The target was a terminase, modelled with this sequence: MAKKKIPTVDTIKKRTIEDMESLGVYKKEYRDLIDIYADTYYSYLTAQKEFEEGGRQFETMTAAGNPKKSGIVDSIEKLRKDIIAYSDRLCLSPKSLETVTAEKQNKSTLASVLSKLE

The starting binder was a nanobody of 122 residues: EVQLLESGGGEVQPGGSLRLSCAASGSIGIVLEQSWYRQAPGKQREWVSTIGDLGSTEYAESVKGRFTISRDNAKNTLYLQMSSLRAEDTAVYYCARLYASDEYGLILLYYWGQGTLVTVKP

The two are predicted to dock like this:
């Protein structure tokens, strides 16, 4: 992760469609949700990079001089939750896969993803 | 490949304390969150607590104030400190990790431990 460029929104979108087609869950009705997911994931990766380059500042000061959660930390946390929720709705998580997937496709897709990481 | 191993379960009296550990071996992708779940005999698995990628914590209402989730990233280990234990906390406790599979982030992968039994006896 740290050594590679952040993929473009378009790259994330194309890969999401490819994975959904491979899982047998792609429908053109998901196009708008796929766009939102790709934007959200890109924003998450970008915010993480900005957080690291900005020195991992977890807190900032209010006008009254009190500490509060920095805006970027708040954003990353919301983006993480959105990624999880959108992935479930796109049937891209193991839990969602159990709901819609034939047993054979689910295992094949997971094996493919795991082999890429090794 | 990722494997998760829980430890620290056992028998304890009401009001007692236990610390559960979950050691992970291996790594894939980005760790989005780490969680504890539990399953009591005859009941559905229920969520207990989650620690996010930046360290924010969340707790089920039934354990808030009594349980503390924490992690040691250097040891690749998740913890659950349980105190003021009650009979209702008796369950098999499972740790879970949620990964985004790579920087393209398209498939989220849950990995689960085998579980560790916590018994609170009268």
């Amino acid at each position: 992760m740290a050594k590679k460029k952040i993929p473009t929104v378009d790259t994330i979108k194309k890969r999401t469609i490819e994975d959904m087609e491979s899982l047998g869950v792609y429908k053109k009705e998901y196009r708008d949700l796929i766009d939102i997911y790709a934007d959200t994931y890109y924003s998450y990766l970008t915010a993480q990079k900005e957080f690291e380059e900005g020195g991992r500042q977890f807190e900032t000061m209010t006008a009254a001089g009190n500490p509060k959660k920095s805006g970027i930390v708040d954003s990353i946390e919301k983006l993480r939750k959105d990624i999880i929720a959108y992935s479930d709705r796109l049937c891209l998580s193991p839990k969602s896969l159990e709901t819609v997937t034939a047993e054979k496709q689910n295992k094949s897709t997971l094996a493919s993803v795991l082999s890429k990481l090794e | 490949e990722v494997q998760l191993l829980e430890s620290g379960g056992g028998e304890v009296q009401p009001g007692g304390s236990l610390r559960l550990s979950c050691a992970a071996s291996g790594s894939i992708g980005i760790v989005l969150e780490q969680s504890w779940y539990r399953q009591a005999p005859g009941k559905q698995r229920e969520w207990v607590s989650t620690i996010g990628d930046l360290g924010s914590t969340e707790y089920a209402e039934s354990v808030k104030g009594r349980f503390t989730i924490s992690r040691d990233n250097a040891k690749n280990t998740l913890y659950l400190q349980m105190s003021s234990l009650r009979a209702e906390d008796t369950a098999v406790y499972y740790c879970a990790r949620l990964y985004a599979s790579d920087e393209y982030g398209l498939i989220l992968l849950y990995y689960w431990g085998q579980g560790t039994l916590v018994t609170v006896k009268p």

The site was largely helical. Binder E33 (CDR1) and D53 (CDR2) formed salt bridges with target R80, while binder L54 lay against target F51, V73 and I76. CDR3 reached from target I84 and S87 across to P7, I12 and Y37. Residues are numbered sequentially along each chain, not by an antibody scheme. All structures and binding effects described here were computed, and none was measured. Each mutant was made from, and compared with, the best design up to that point, termed the parent.

The first mutation, Y110S, replaced a CDR3 tyrosine that only grazed target P94. According to the prediction, the mutant bound far worse than the parent. It could not be placed reliably on the target, a result that the tyrosine's marginal contact did not explain.

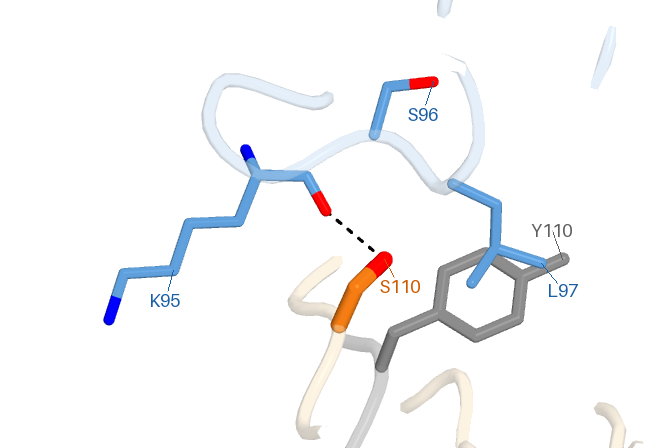
Y110S is shown near target K95, S96 and L97, with the old side chain gray, the new one orange and target residues blue. Only one of the repeated predictions is pictured each time, with dashes for its possible hydrogen bonds; the description keeps to bonds found in a majority of the models.

In CDR1, I30L altered a residue in light contact with target Y41, Y44 and L45. With this mutation, the modelled binder appeared to bind about as tightly, and the parent was retained. The leucine still brushed target Y44 and L45, suggesting that so loose a contact hardly distinguished the two isomers.

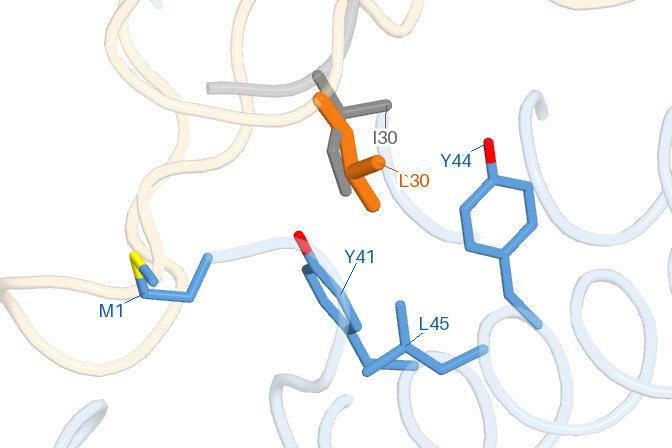
I30L is shown beside target Y41, Y44 and L45.

L54F enlarged the CDR2 residue that rested on target F51, V73 and I76. Engineered into the parent, it was predicted to loosen binding greatly. No dependable binding arrangement emerged. Phenylalanine is hydrophobic like leucine, so the likelier difficulty was fitting its larger, rigid ring against this patch.

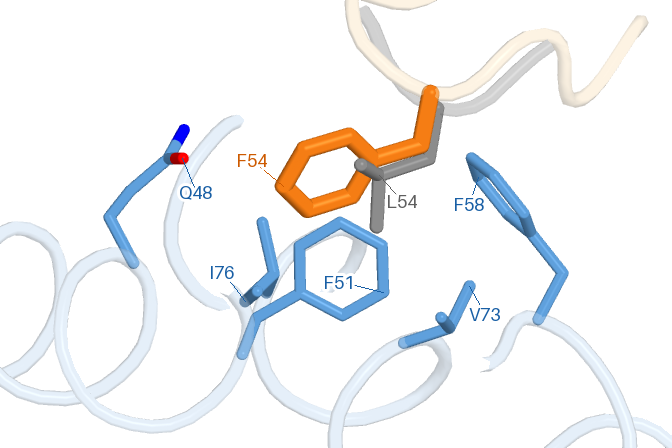
L54F is shown among target F51, F58, V73 and I76.

E33D and Y104D were introduced together. Binder E33 had paired with target R80 and lain against I84, while Y104 in CDR3 had contacted target P7 and T11. Once both were introduced, binding was expected to weaken sharply. The complex was too uncertain to interpret, and the loss could have come from the shortened acid, the missing ring or both.

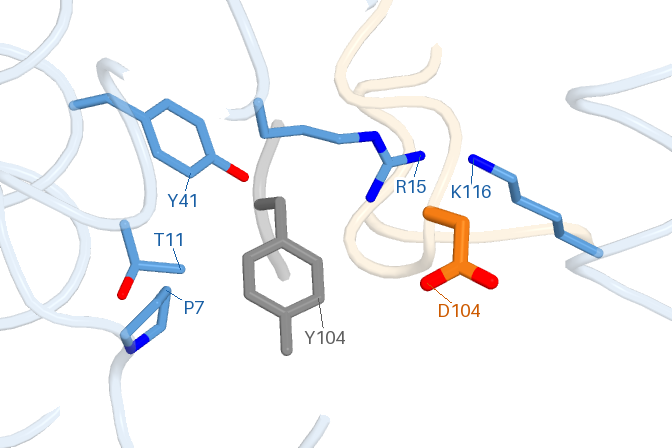
Y104D is overlaid on the parent's pose near target P7, T11 and R15.

E33D was then made alone, shortening the partner of target R80 and I84 by one methylene group. The prediction again had the mutant binding far worse than the parent, with no well-defined placement. Negative charge was therefore insufficient here, probably because the salt bridge needed the reach of glutamate.

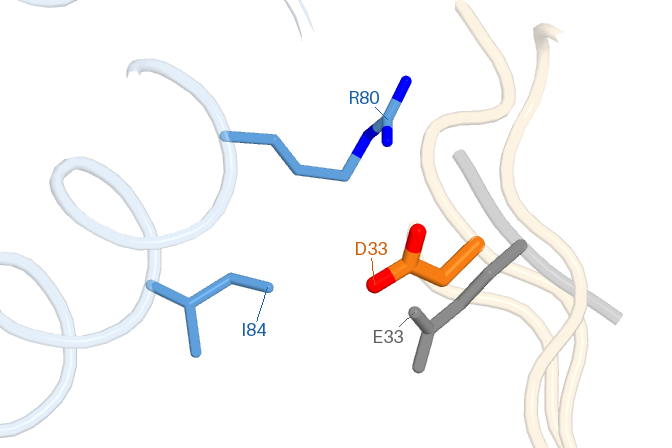
E33D is shown with target R80 and I84.

The next mutant combined D102P with Y110S, both in CDR3. Binder D102 had skimmed target R15 and Y41, as Y110 had skimmed target P94. With the pair, the binder appeared in the model to bind more tightly, and this mutant became the parent.

P102 made only faint contact with target P7 and Y41, but S110 settled against target P94, and binder Y104 and L109 gained packing with target K116 and L114, respectively. Since Y110S alone had fared so poorly, proline made the difference in that background, perhaps by restricting the loop to a suitable shape. D102P was not examined without the serine.

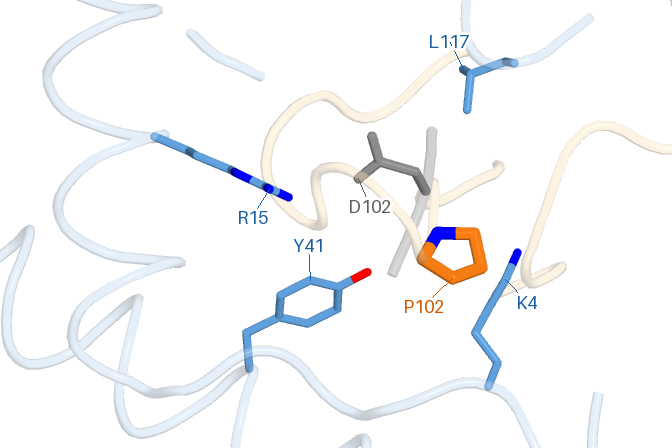
D102P is shown near target K4, R15 and Y41.

T57I was paired with the reversion P102D. Binder T57, in CDR2, had no consistent target contact, and P102 lay at the edge of target P7 and Y41. Built into the parent, these mutations greatly loosened predicted binding and left no credible pose. T57I was not isolated, but the result echoed the earlier mutant that carried D102 alongside S110.

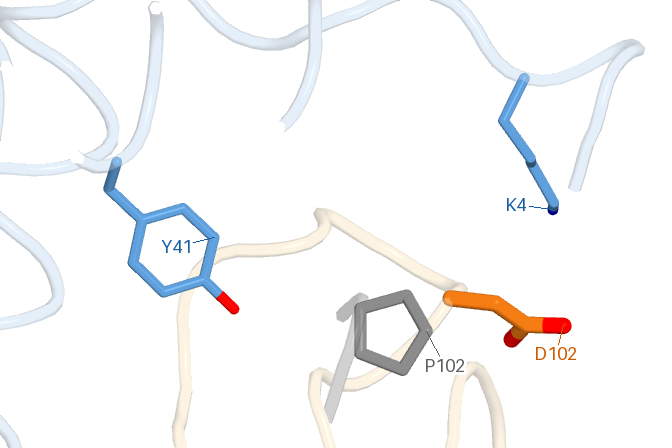
P102D is shown with target K4 and Y41.

E33F and Y104Q replaced the glutamate that engaged target R80 and I84 and the tyrosine that now leaned on target K116. If both were introduced, binding was predicted to weaken severely. The binder's position was unresolved. Phenylalanine cannot form a salt bridge, which offered a plausible cause, although Y104Q may have contributed.

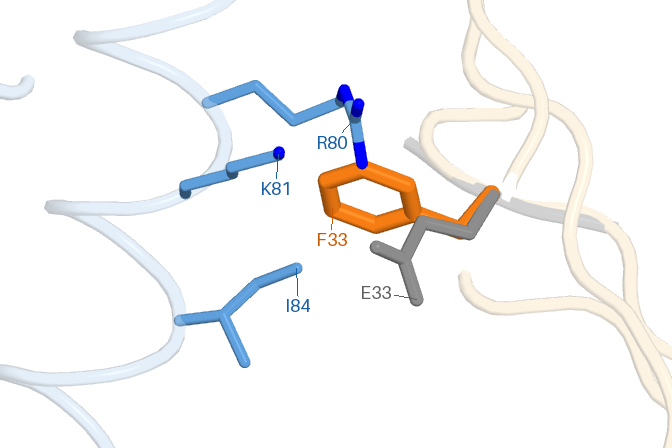
E33F is overlaid on the parent's pose beside target R80, K81 and I84.

L54N put an amide in place of the leucine on target F51, V73 and I76. By the prediction, this mutant bound far worse than the parent, and it had no reliable pose. Asparagine is close to leucine in size but polar, and probably suited the nonpolar patch poorly. Together with L54F, this suggested that both shape and hydrophobicity mattered.

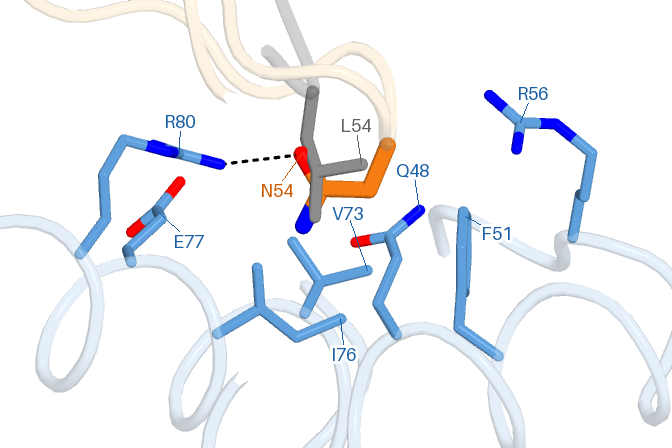
L54N is shown among target Q48, F51, V73 and I76.

L106Y changed a CDR3 residue that packed against target I12, T16 and Y37 and hydrogen-bonded to Y37 through its backbone. With tyrosine, the computed binding appeared tighter, and the mutation was carried forward. The ring contacted target P7, I12, R15 and Y41, and the backbone bond persisted. Binder I107 and L108 gained packing with target L92 and I83, respectively, while the contacts with target K116 and L114 were lost. A flat ring may have covered this surface better than leucine did.

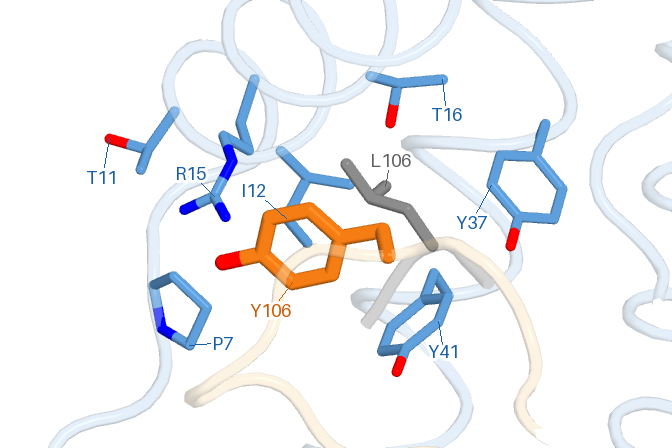
L106Y is shown among target P7, I12, R15, Y37 and Y41.

The adjacent mutation G105P replaced a glycine that lightly touched target R15, D19 and Y41. Placed in the parent, it loosened modelled binding by a wide margin. Proline still grazed target D19 and Y41, so the contacts explained little. The loop may have needed a backbone conformation open to glycine but closed to proline.

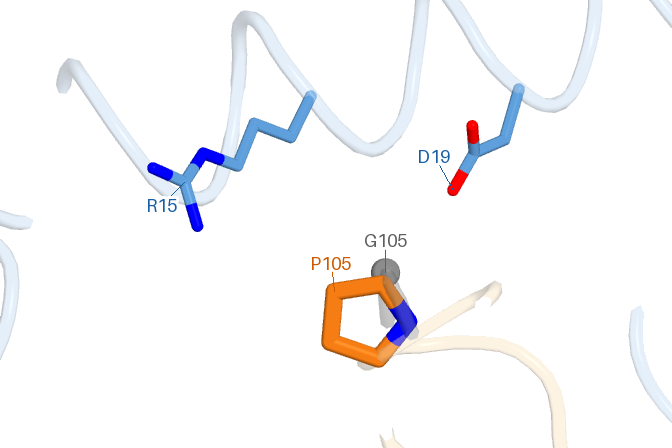
G105P is shown beside target R15 and D19.

E103F altered a CDR3 residue with no persistent target contact. On its introduction, binding was expected to stay about the same, and the parent was kept. Phenylalanine found no steady partner either, which presumably explained why so large a chemical change mattered so little.

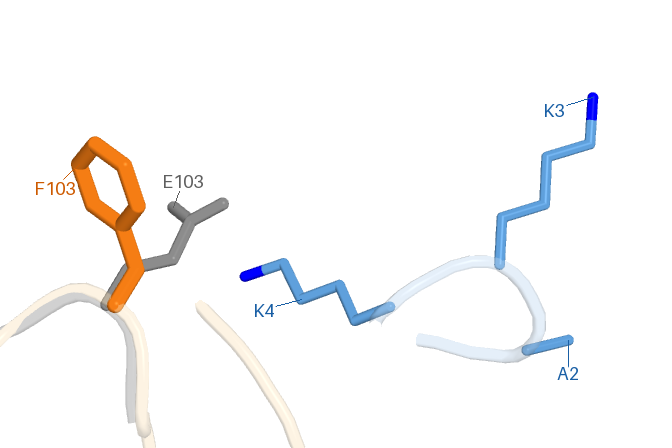
E103F is shown near target A2, K3 and K4.

L32K and I107F changed two aliphatic contacts: binder L32 on target Y44 and R80, and binder I107 on target D19, L23 and L92. According to the prediction, the mutant bound far worse than the parent. No trustworthy complex was obtained. Lysine may have been repelled by target R80, or phenylalanine may have been crowded, but the effects could not be separated.

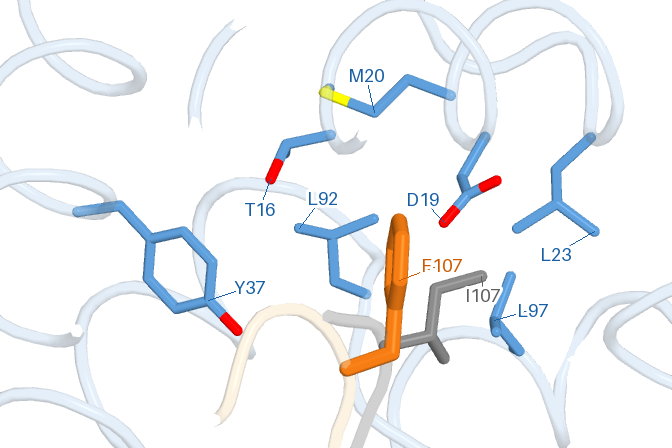
I107F is overlaid on the parent's pose among target D19, M20, L23 and L92.

Y106W enlarged the ring lying against target P7, I12, R15 and Y41. With tryptophan, the modelled binder appeared to bind far less tightly. The residue kept those contacts and added target T16 and L45, plus a backbone hydrogen bond to target D19. In CDR2, however, D53 lost its packing against target R80, and S56 lost its hydrogen bond to the same arginine. Accommodating the indole may thus have disturbed another part of the interface.

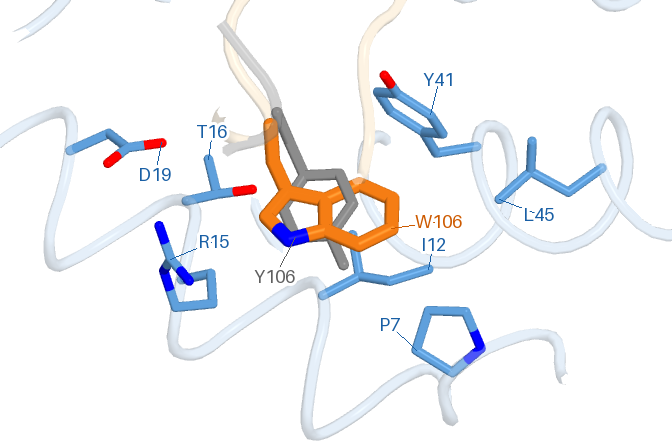
Y106W is shown among target I12, R15, T16, Y41 and L45.

Y106F removed the hydroxyl from the same ring, which contacted target P7, I12, R15 and Y41. Engineered into the parent, it tightened predicted binding and was adopted. Phenylalanine kept the same packing partners and the backbone bond to target Y37, so the contacts did not account for the gain. Possibly the hydroxyl had been partly buried without a compensating hydrogen bond.

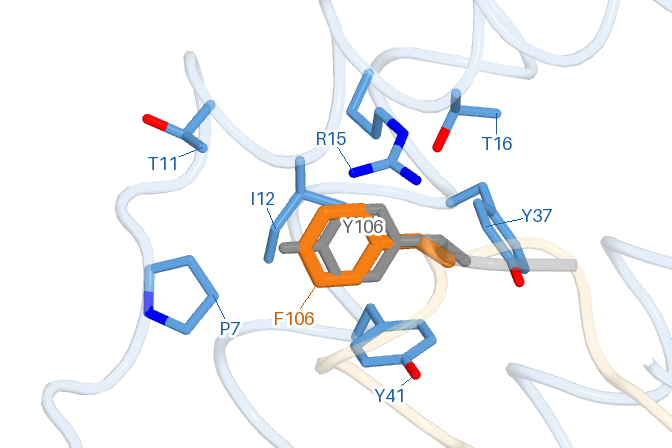
Y106F is shown among target P7, I12, R15, Y37 and Y41.

P102L replaced the proline, which by now rested on target L45. If leucine was introduced, binding was predicted to remain much the same, so proline stayed. Leucine also packed against target L45. Proline's rigidity thus seemed dispensable in this parent, and its earlier benefit may have owed more to replacing aspartate with a nonpolar residue.

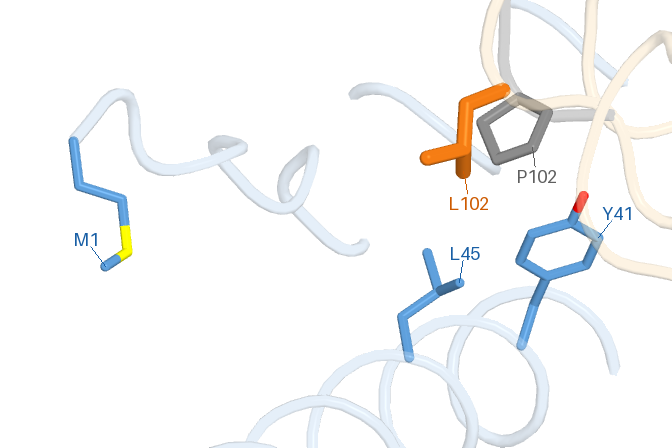
P102L is shown beside target Y41 and L45.

D53P removed an aspartate that hydrogen-bonded to target Y44 and Q48, lay against Y44 and formed a salt bridge with R80. The mutant was computed to bind worse than the parent. The binder shifted, with P53 against target R80. Binder L32 gained a backbone hydrogen bond to target R80 and packing with I84, and binder L54 reached target F58. These additions apparently did not make up for the lost polar network.

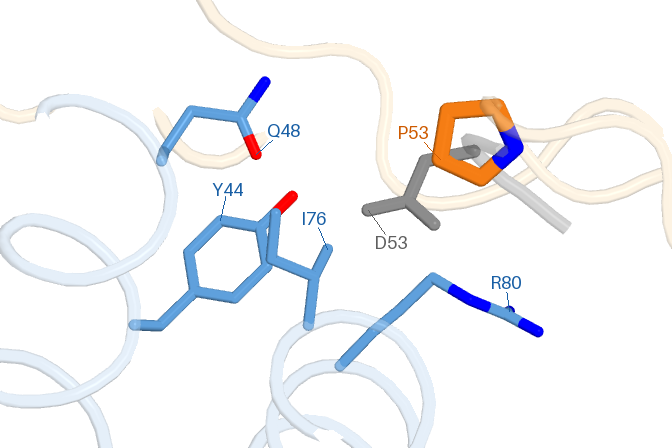
D53P is shown with target Y44, Q48, I76 and R80.

F106Q exchanged the ring on target P7, I12, R15 and Y41 for a flexible amide. With glutamine, the binder appeared in the prediction to bind less tightly. The residue traded target P7 for T16 and added a backbone hydrogen bond to target D19, while the backbone of binder P102 bonded to target R15. The new bonds were probably worth less than the ring's nonpolar packing.

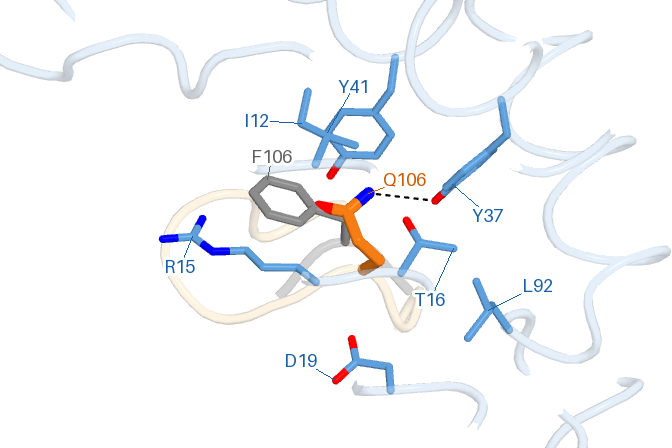
F106Q is shown among target I12, R15, T16, D19 and Y41.

E33W and S110W were made together. Binder E33 had engaged target R80 and I84, while S110 had packed against target P94, hydrogen-bonded to its backbone and formed backbone-to-backbone bonds with target K95 and S96. Added to the parent, the tryptophans were predicted to loosen binding drastically. No convincing pose remained. Either bulky ring could have disrupted these polar interactions, and neither was tested alone.

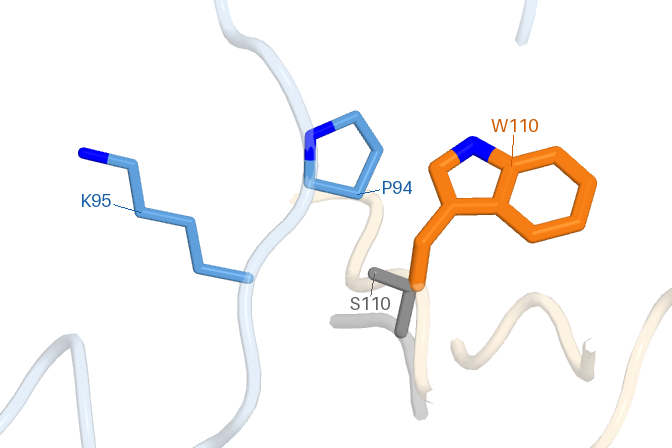
S110W is overlaid on the parent's pose beside target P94 and K95.

The best design carried D102P, L106F and Y110S, and was predicted to bind far better than the starting nanobody, with a confidently modelled interface: EVQLLESGGGEVQPGGSLRLSCAASGSIGIVLEQSWYRQAPGKQREWVSTIGDLGSTEYAESVKGRFTISRDNAKNTLYLQMSSLRAEDTAVYYCARLYASPEYGFILLSYWGQGTLVTVKP

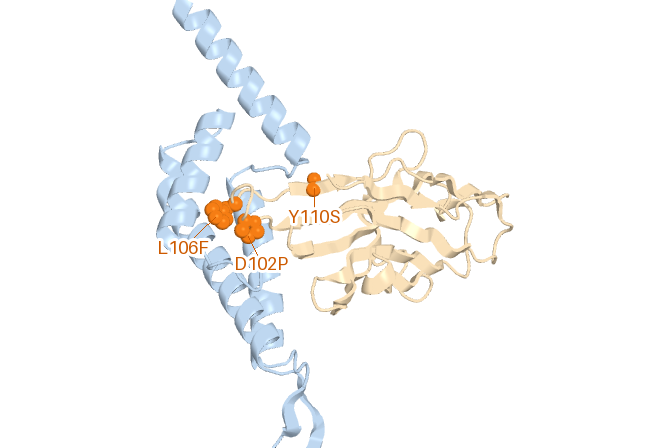
The final complex is shown with the target pale blue, the binder pale orange and the side chains that differ from the start as orange spheres.

Overall, the predictions favored a binder that met target R80 with acidic residues: glutamate at position 33, where aspartate did not suffice, and aspartate at 53, which also bonded to target Y44 and Q48. They favored leucine at binder position 54 over a ring or an amide for the patch formed by target F51, V73 and I76. Binder L32, L98, I107 and L108 supplied further aliphatic packing, although their individual contributions were not isolated.

In CDR3, the predictions preferred phenylalanine at 106, against target P7, I12, R15 and Y41. Tyrosine outperformed leucine there but fell short of phenylalanine, and tryptophan and glutamine each lost ground. Glycine was strongly preferred to proline at 105. Serine at 110 suited the target loop from P94 to S96 when binder position 102 held proline or leucine, but not aspartate, whereas positions 30 and 103 tolerated the substitutions tried. On this computed evidence, the changes to avoid were shortening or removing the acids facing target R80, putting polar side chains at the hydrophobic anchors, and enlarging those anchors beyond leucine at 54 or a single ring at 106.